# Side-chain replacements in an antibody Fv against a sigma-70 family factor

The target was an RNA polymerase sigma factor of the sigma-70 family from *Chitinophaga sancti*.

Target sequence: MQEYEDALPPPLEASEQSKFISRAISELPPSEAIAITLYYMNENSVREISKITGLSMANVKIQLYRARKKLETKLAGLL

Starting Fv, numbered sequentially along each chain: VH: EVKLEESGAELVRPGASVTLSCAASGYPFTNFRRHWVKQPPVGGLEWIGTLRLRRGKAAYNQNFKGRATLTADKSSSTAYMELRSLTSEDSAVYYCTRRPIFIFLSGEKGGSDYWGQGTSVTVSS VL: DIQMTQSPSSLSASLGGKVTITCQSSQDDFLELGWYQHKPGKGPRLLIHYADKRRPDIPSRFSGSGSGRDYSFSISNLEPEDTATYYCLQLYDHPYTFGAGTKLELK

All structures and effects on binding described here were computed, not measured.

## The light-chain loops

The first variant carried VL p.Phe30Met in CDR-L1. The starting design had no reliable placement on the target, so Phe30 had no assignable contacts. The replacement was predicted to impair binding. Placement remained uncertain and offered no structural explanation.

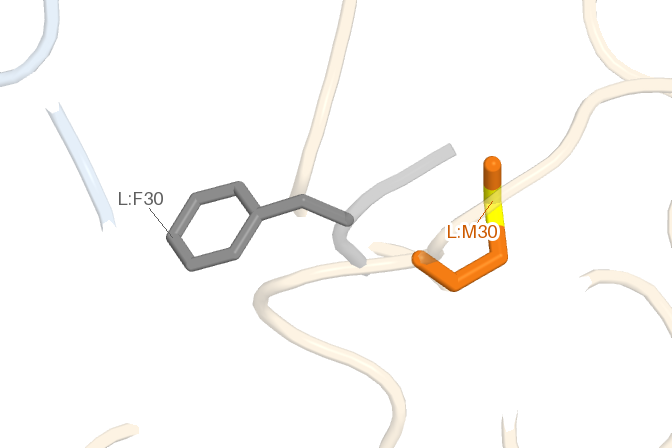
VL p.Phe30Met, with the old binder laid onto the new pose, the old side chain gray and the new one orange; target residues, blue in other close-ups, were too distant to draw. In every panel, a dashed line is a polar contact in that particular model; the text goes by what most predictions agree on, which may be fewer bonds.

In CDR-L3, VL p.Tyr92His exchanged a tyrosine with equally uncertain partners for a smaller, more polar ring. The modelled interaction got weaker. No dependable binding geometry emerged, and the starting sequence was retained.

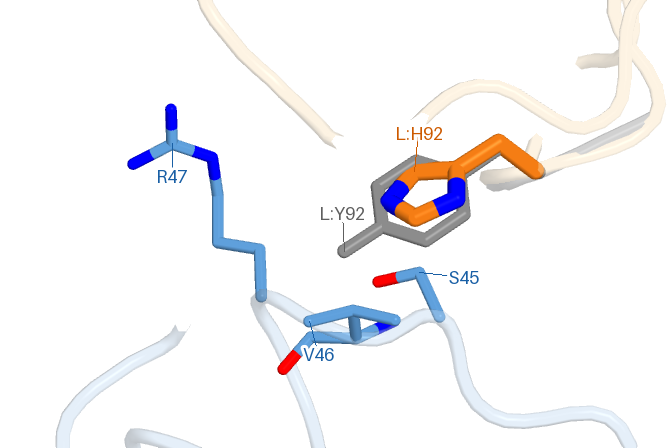
VL p.Tyr92His near target Ser45, Val46 and Arg47, with the old binder laid onto the new pose.

## The heavy-chain loops

VH p.Ile103Pro altered a CDR-H3 residue whose contacts were also undefined. This was expected to enhance affinity greatly, and the variant became the best design so far. The Fv now adopted a defined pose, with Pro103 resting against target Tyr40. Proline restricts backbone rotation, so it may have held the loop in a shape suited to the target.

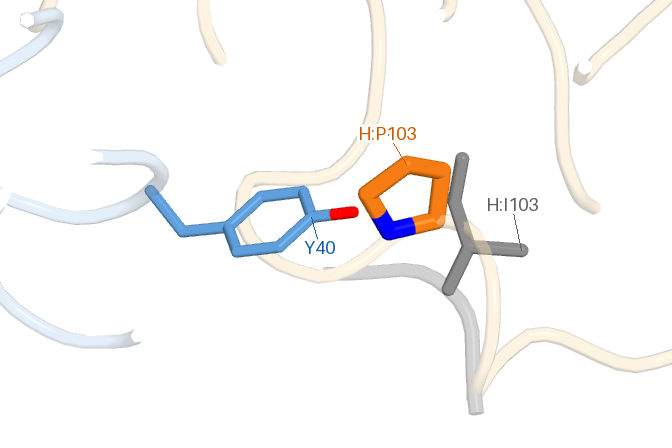
VH p.Ile103Pro beside target Tyr40.

On that background, VH p.Lys57Asn shortened and neutralized a CDR-H2 side chain that only grazed target Asn42. The replacement was expected to hurt binding. Asn57 made the same marginal contact, which left the loss unexplained.

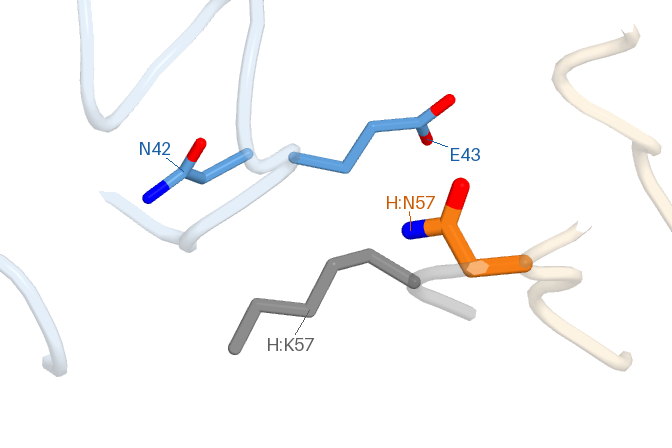
VH p.Lys57Asn with target Asn42 and Glu43.

VH p.Leu105Phe enlarged a CDR-H3 residue nestled among target Ile21, Leu71, Glu72, Leu75 and Leu79. The modelled interaction became much weaker. Phe105 kept Ile21 and Leu75 but traded the others for target Gln17 and Leu78, and the pose shifted. The ring probably fitted poorly into the space leucine had occupied, and a new hydrogen bond from VH Arg55 to target Asn42 did not compensate.

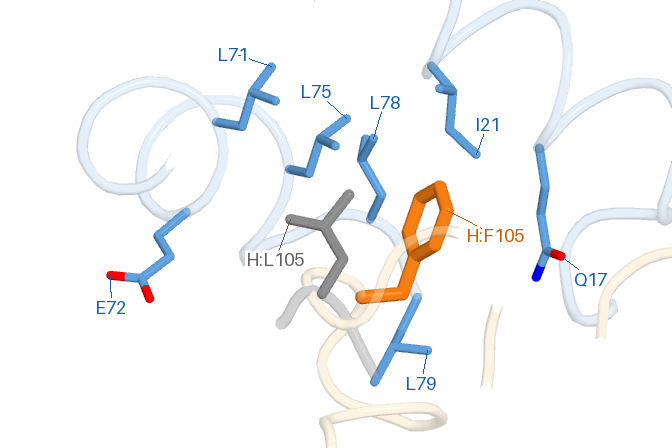
VH p.Leu105Phe among target Gln17, Ile21, Leu71, Glu72, Leu75, Leu78 and Leu79.

## Charged positions in CDR-L3, CDR-H2 and CDR-H3

VL p.Asp93Ser replaced an aspartate that hydrogen-bonded through its own backbone to target Tyr39, and that also touched target Val46 and bonded to its backbone. Predicted binding was essentially unchanged, and Asp93 was kept. Ser93 merely brushed target Ser45, while VH Arg33 stopped packing against target Tyr40. The aspartate's contacts were apparently dispensable.

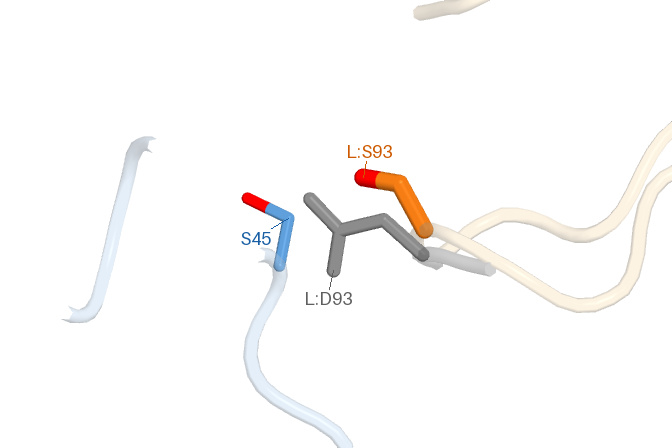
VL p.Asp93Ser near target Ser45, with the old binder laid onto the new pose.

VH p.Lys57His put an imidazole where lysine had made glancing contact with target Asn42. It was expected neither to help nor to hurt, and was not carried forward. His57 sat more closely against Asn42, but packing was lost between VH Arg33 and target Tyr40 and between VH Arg52 and target Glu43. These changes may have cancelled out.

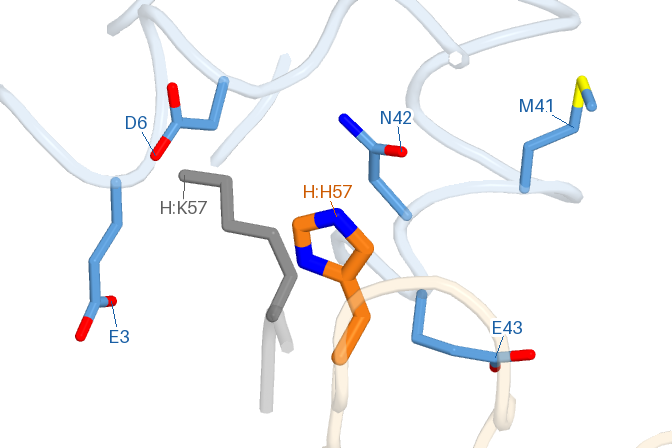
VH p.Lys57His with target Glu3, Asp6, Met41, Asn42 and Glu43.

VH p.Lys109Tyr changed a CDR-H3 residue with no persistent target contact. It was predicted to impair binding severely. Tyr109 found no steady partner either, yet the pose moved. Despite some new contacts elsewhere, VH Arg33 lost its hydrogen bond to the backbone of target Tyr40, and VH Phe104 left target Ile36. The effect was probably indirect, perhaps through loop conformation.

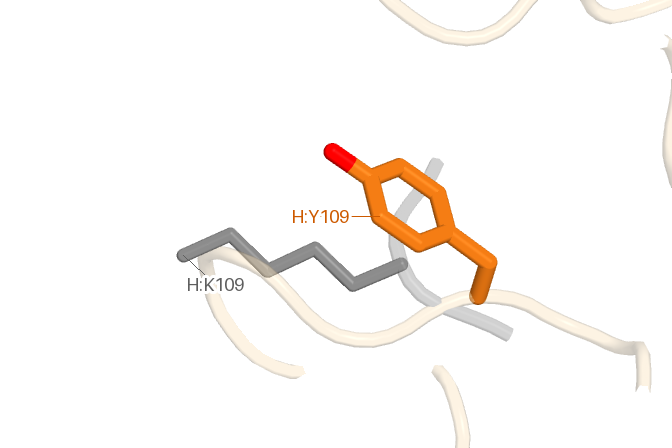
VH p.Lys109Tyr, with the old binder laid onto the new pose and no target residue near enough to draw.

## Nonpolar positions in CDR-L1 and CDR-H3

VL p.Phe30Val removed a ring that now lay against target Tyr65. The modelled interaction stayed about as strong, and Phe30 remained. Val30 had no stable contact, and the salt bridge from VL Asp29 to target Lys61 disappeared, suggesting that neither interaction contributed much in this pose.

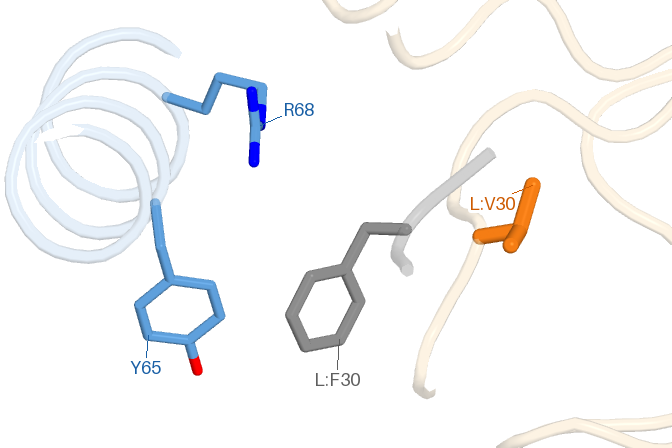
VL p.Phe30Val with target Tyr65 and Arg68.

VH p.Leu105Met substituted an unbranched side chain for the leucine contacting target Ile21, Leu71, Glu72, Leu75 and Leu79. A large reduction in affinity was expected. The pose shifted, and Met105 retained only Ile21 and Leu79. Together with the phenylalanine result, this suggested that the site favored leucine's compact, branched shape and that hydrophobicity alone was insufficient.

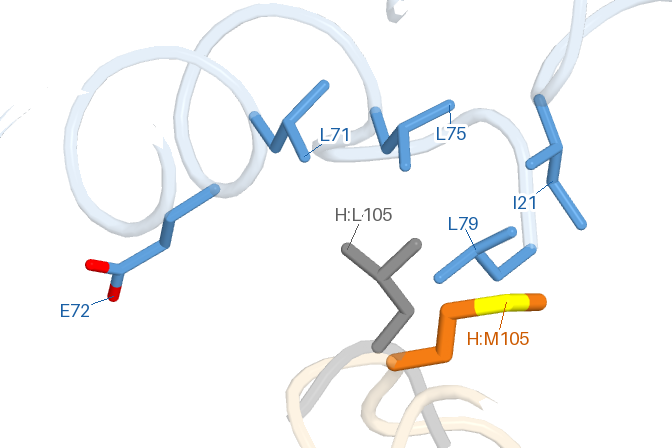
VH p.Leu105Met among target Ile21, Leu71, Glu72, Leu75 and Leu79.

VH p.Phe104Ile replaced the neighboring ring, which touched target Ile36, Tyr40, Arg68, Leu71 and Glu72. The modelled interaction weakened sharply, and the Fv could no longer be placed reliably. A smaller, beta-branched side chain probably could not span these helical residues as the flat ring had.

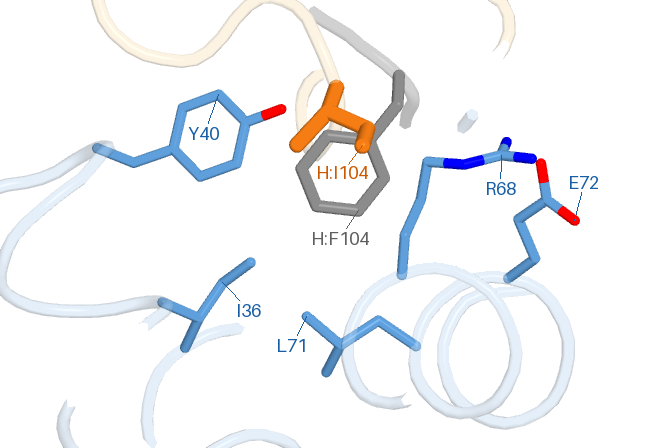
VH p.Phe104Ile with target Ile36, Tyr40, Arg68, Leu71 and Glu72.

VH p.Pro103Leu exchanged the proline lying against target Tyr40 for a larger aliphatic residue. This was expected to hurt binding badly. The pose again became uncertain, as it had been with isoleucine, supporting the inference that proline acted through backbone geometry more than through nonpolar surface.

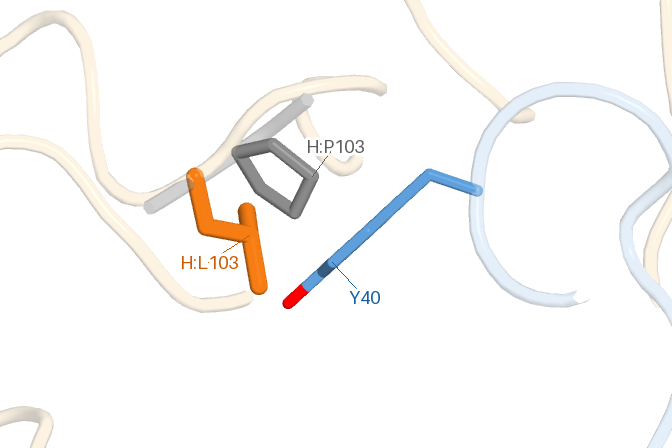
VH p.Pro103Leu beside target Tyr40.

## Around target Glu43 and in CDR-L1

One variant combined VH p.Arg52Phe + VL p.Leu31Asp + VL p.His94Arg. VH Arg52 and VL His94 had both touched target Glu43, whereas VL Leu31 had no consistent partner. The combination was predicted to improve binding and became the best design so far.

VH Phe52 still contacted Glu43, and VL Asp31 remained unengaged. VL Arg94 hydrogen-bonded to the Glu43 backbone and formed a salt bridge with target Glu48. Elsewhere, VH Arg55 gained a hydrogen bond to target Asn42, while VL Asp29 lost its bridge to target Lys61. The long, cationic Arg94 plausibly suited this acidic region, but no single replacement could be credited.

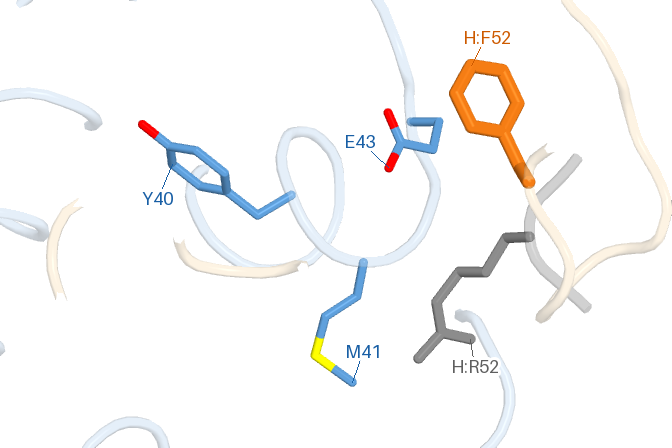
VH p.Arg52Phe with target Tyr40, Met41 and Glu43.

Building on that design, another variant combined VH p.Phe52Met + VH p.Arg55Thr + VL p.Glu32Thr. VH Phe52 had touched target Glu43. VH Arg55 had lain against target Pro9, Pro10 and Asn42, hydrogen-bonding to Asn42 and the Leu8 backbone, and VL Glu32 had bonded to target Tyr39 and Tyr40. Expected affinity hardly moved, and the set was not adopted.

VH Met52 added a contact with target Met41, VH Thr55 kept only Pro10, and VL Thr32 just reached target Arg68. New interactions, including a salt bridge from VL Asp31 to target Lys69, may have offset the lost hydrogen bonds.

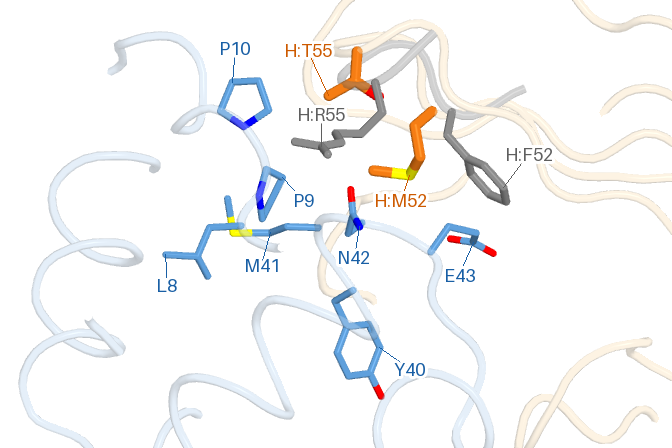
VH p.Phe52Met + VH p.Arg55Thr with target Leu8, Pro9, Pro10, Tyr40, Met41, Asn42 and Glu43.

## The CDR-H3 and CDR-H2 contact patches

VH p.Leu105Phe was tested on the updated background, where leucine still contacted target Ile21, Leu71, Glu72, Leu75 and Leu79. It was again predicted to impair binding greatly. The ring reached target Gln17, Phe20 and Leu78 but gave up Leu71, Glu72 and Leu79, and nearby VH Ile101 and Phe102 also lost contacts. The repeated result pointed to a local mismatch in shape.

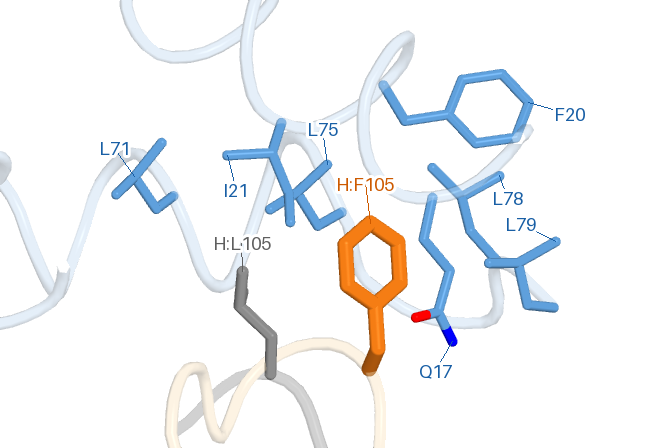
VH p.Leu105Phe among target Gln17, Phe20, Ile21, Leu71, Leu75, Leu78 and Leu79.

VH p.Phe52Asn placed a small amide where the ring had leaned on target Glu43. The modelled interaction got stronger, making this the best design so far. In a shifted pose, Asn52 hydrogen-bonded to Glu43 and to the backbones of target Tyr40 and Met41. VH Arg54 and Arg55 settled against Met41, while VH Thr30 and Asn31 lost their bonds to target Glu13. An amide can both donate and accept hydrogen bonds, which probably suited the polar groups at this helix end better than a nonpolar ring did.

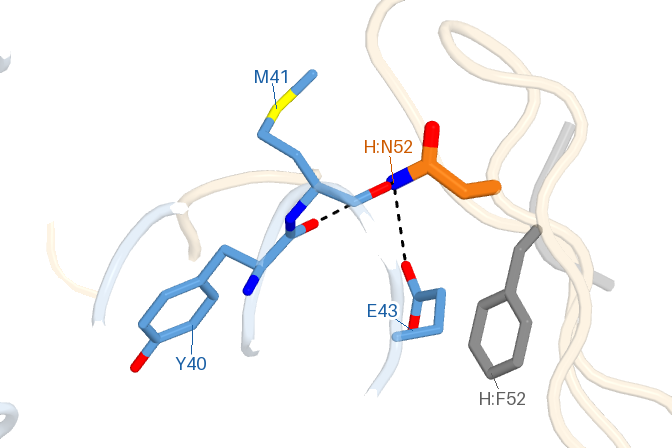
VH p.Phe52Asn with target Tyr40, Met41 and Glu43.

With VH Asn52 retained, VH p.Phe104Leu replaced the ring that still contacted target Ile36, Tyr40, Arg68, Leu71 and Glu72. The replacement was expected to reduce affinity substantially. Leu104 touched only target Leu71 and Leu75, and new packing of VL Phe30 against target Lys61 and Tyr65 did not make up the difference. Like isoleucine, leucine seemed to lack the reach and flat surface needed here.

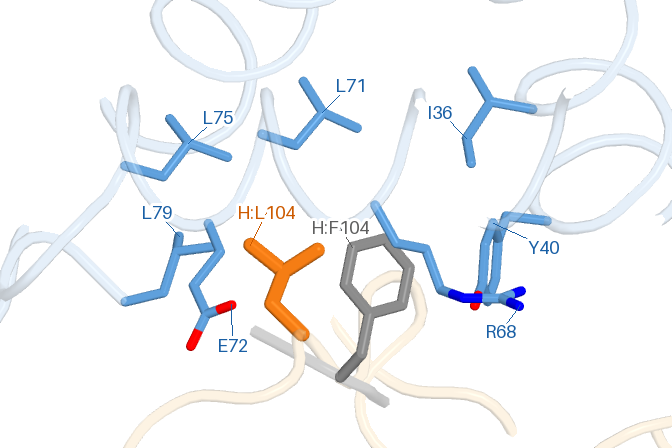
VH p.Phe104Leu with target Ile36, Tyr40, Arg68, Leu71, Glu72, Leu75 and Leu79.

## The whole interface

The best design overall carried VH p.Arg52Asn + VH p.Ile103Pro + VL p.Leu31Asp + VL p.His94Arg. Its modelled interaction was far stronger than that of the starting Fv, and its interface was predicted with confidence.

Final Fv: VH: EVKLEESGAELVRPGASVTLSCAASGYPFTNFRRHWVKQPPVGGLEWIGTLNLRRGKAAYNQNFKGRATLTADKSSSTAYMELRSLTSEDSAVYYCTRRPIFPFLSGEKGGSDYWGQGTSVTVSS VL: DIQMTQSPSSLSASLGGKVTITCQSSQDDFDELGWYQHKPGKGPRLLIHYADKRRPDIPSRFSGSGSGRDYSFSISNLEPEDTATYYCLQLYDRPYTFGAGTKLELK

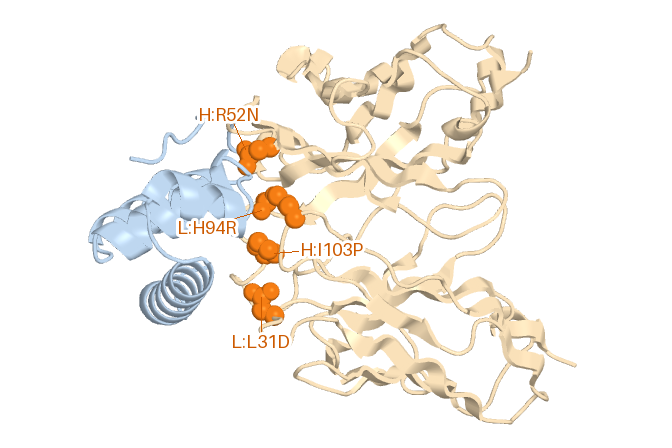
The final complex, with the target pale blue, the binder pale orange and side chains that differ from the start as orange spheres.

The predictions favored a precisely shaped hydrophobic CDR-H3 against the target's helices. This meant proline at VH 103 beside target Tyr40, phenylalanine at VH 104 reaching target Ile36, Tyr40 and Leu71, and leucine at VH 105 among target Ile21, Leu75 and Leu79.

Around target Tyr39 to Ser45, they favored polar side chains able to bond to the backbone, most clearly asparagine at VH 52. In the final model, VH Arg33 and VL Arg94 also formed salt bridges with target Glu43, and VL Asp31 paired with target Arg68, although their individual contributions were not isolated.

Valine at VL 30, serine at VL 93 and histidine at VH 57 were tolerated without predicted gain, whereas asparagine at VH 57 was disfavored, as were methionine at VL 30 and histidine at VL 92 in the starting design. The predictions argued most strongly against isoleucine or leucine at VH 103 and 104, phenylalanine or methionine at VH 105, and tyrosine at VH 109, even though that position made no steady contact with the target.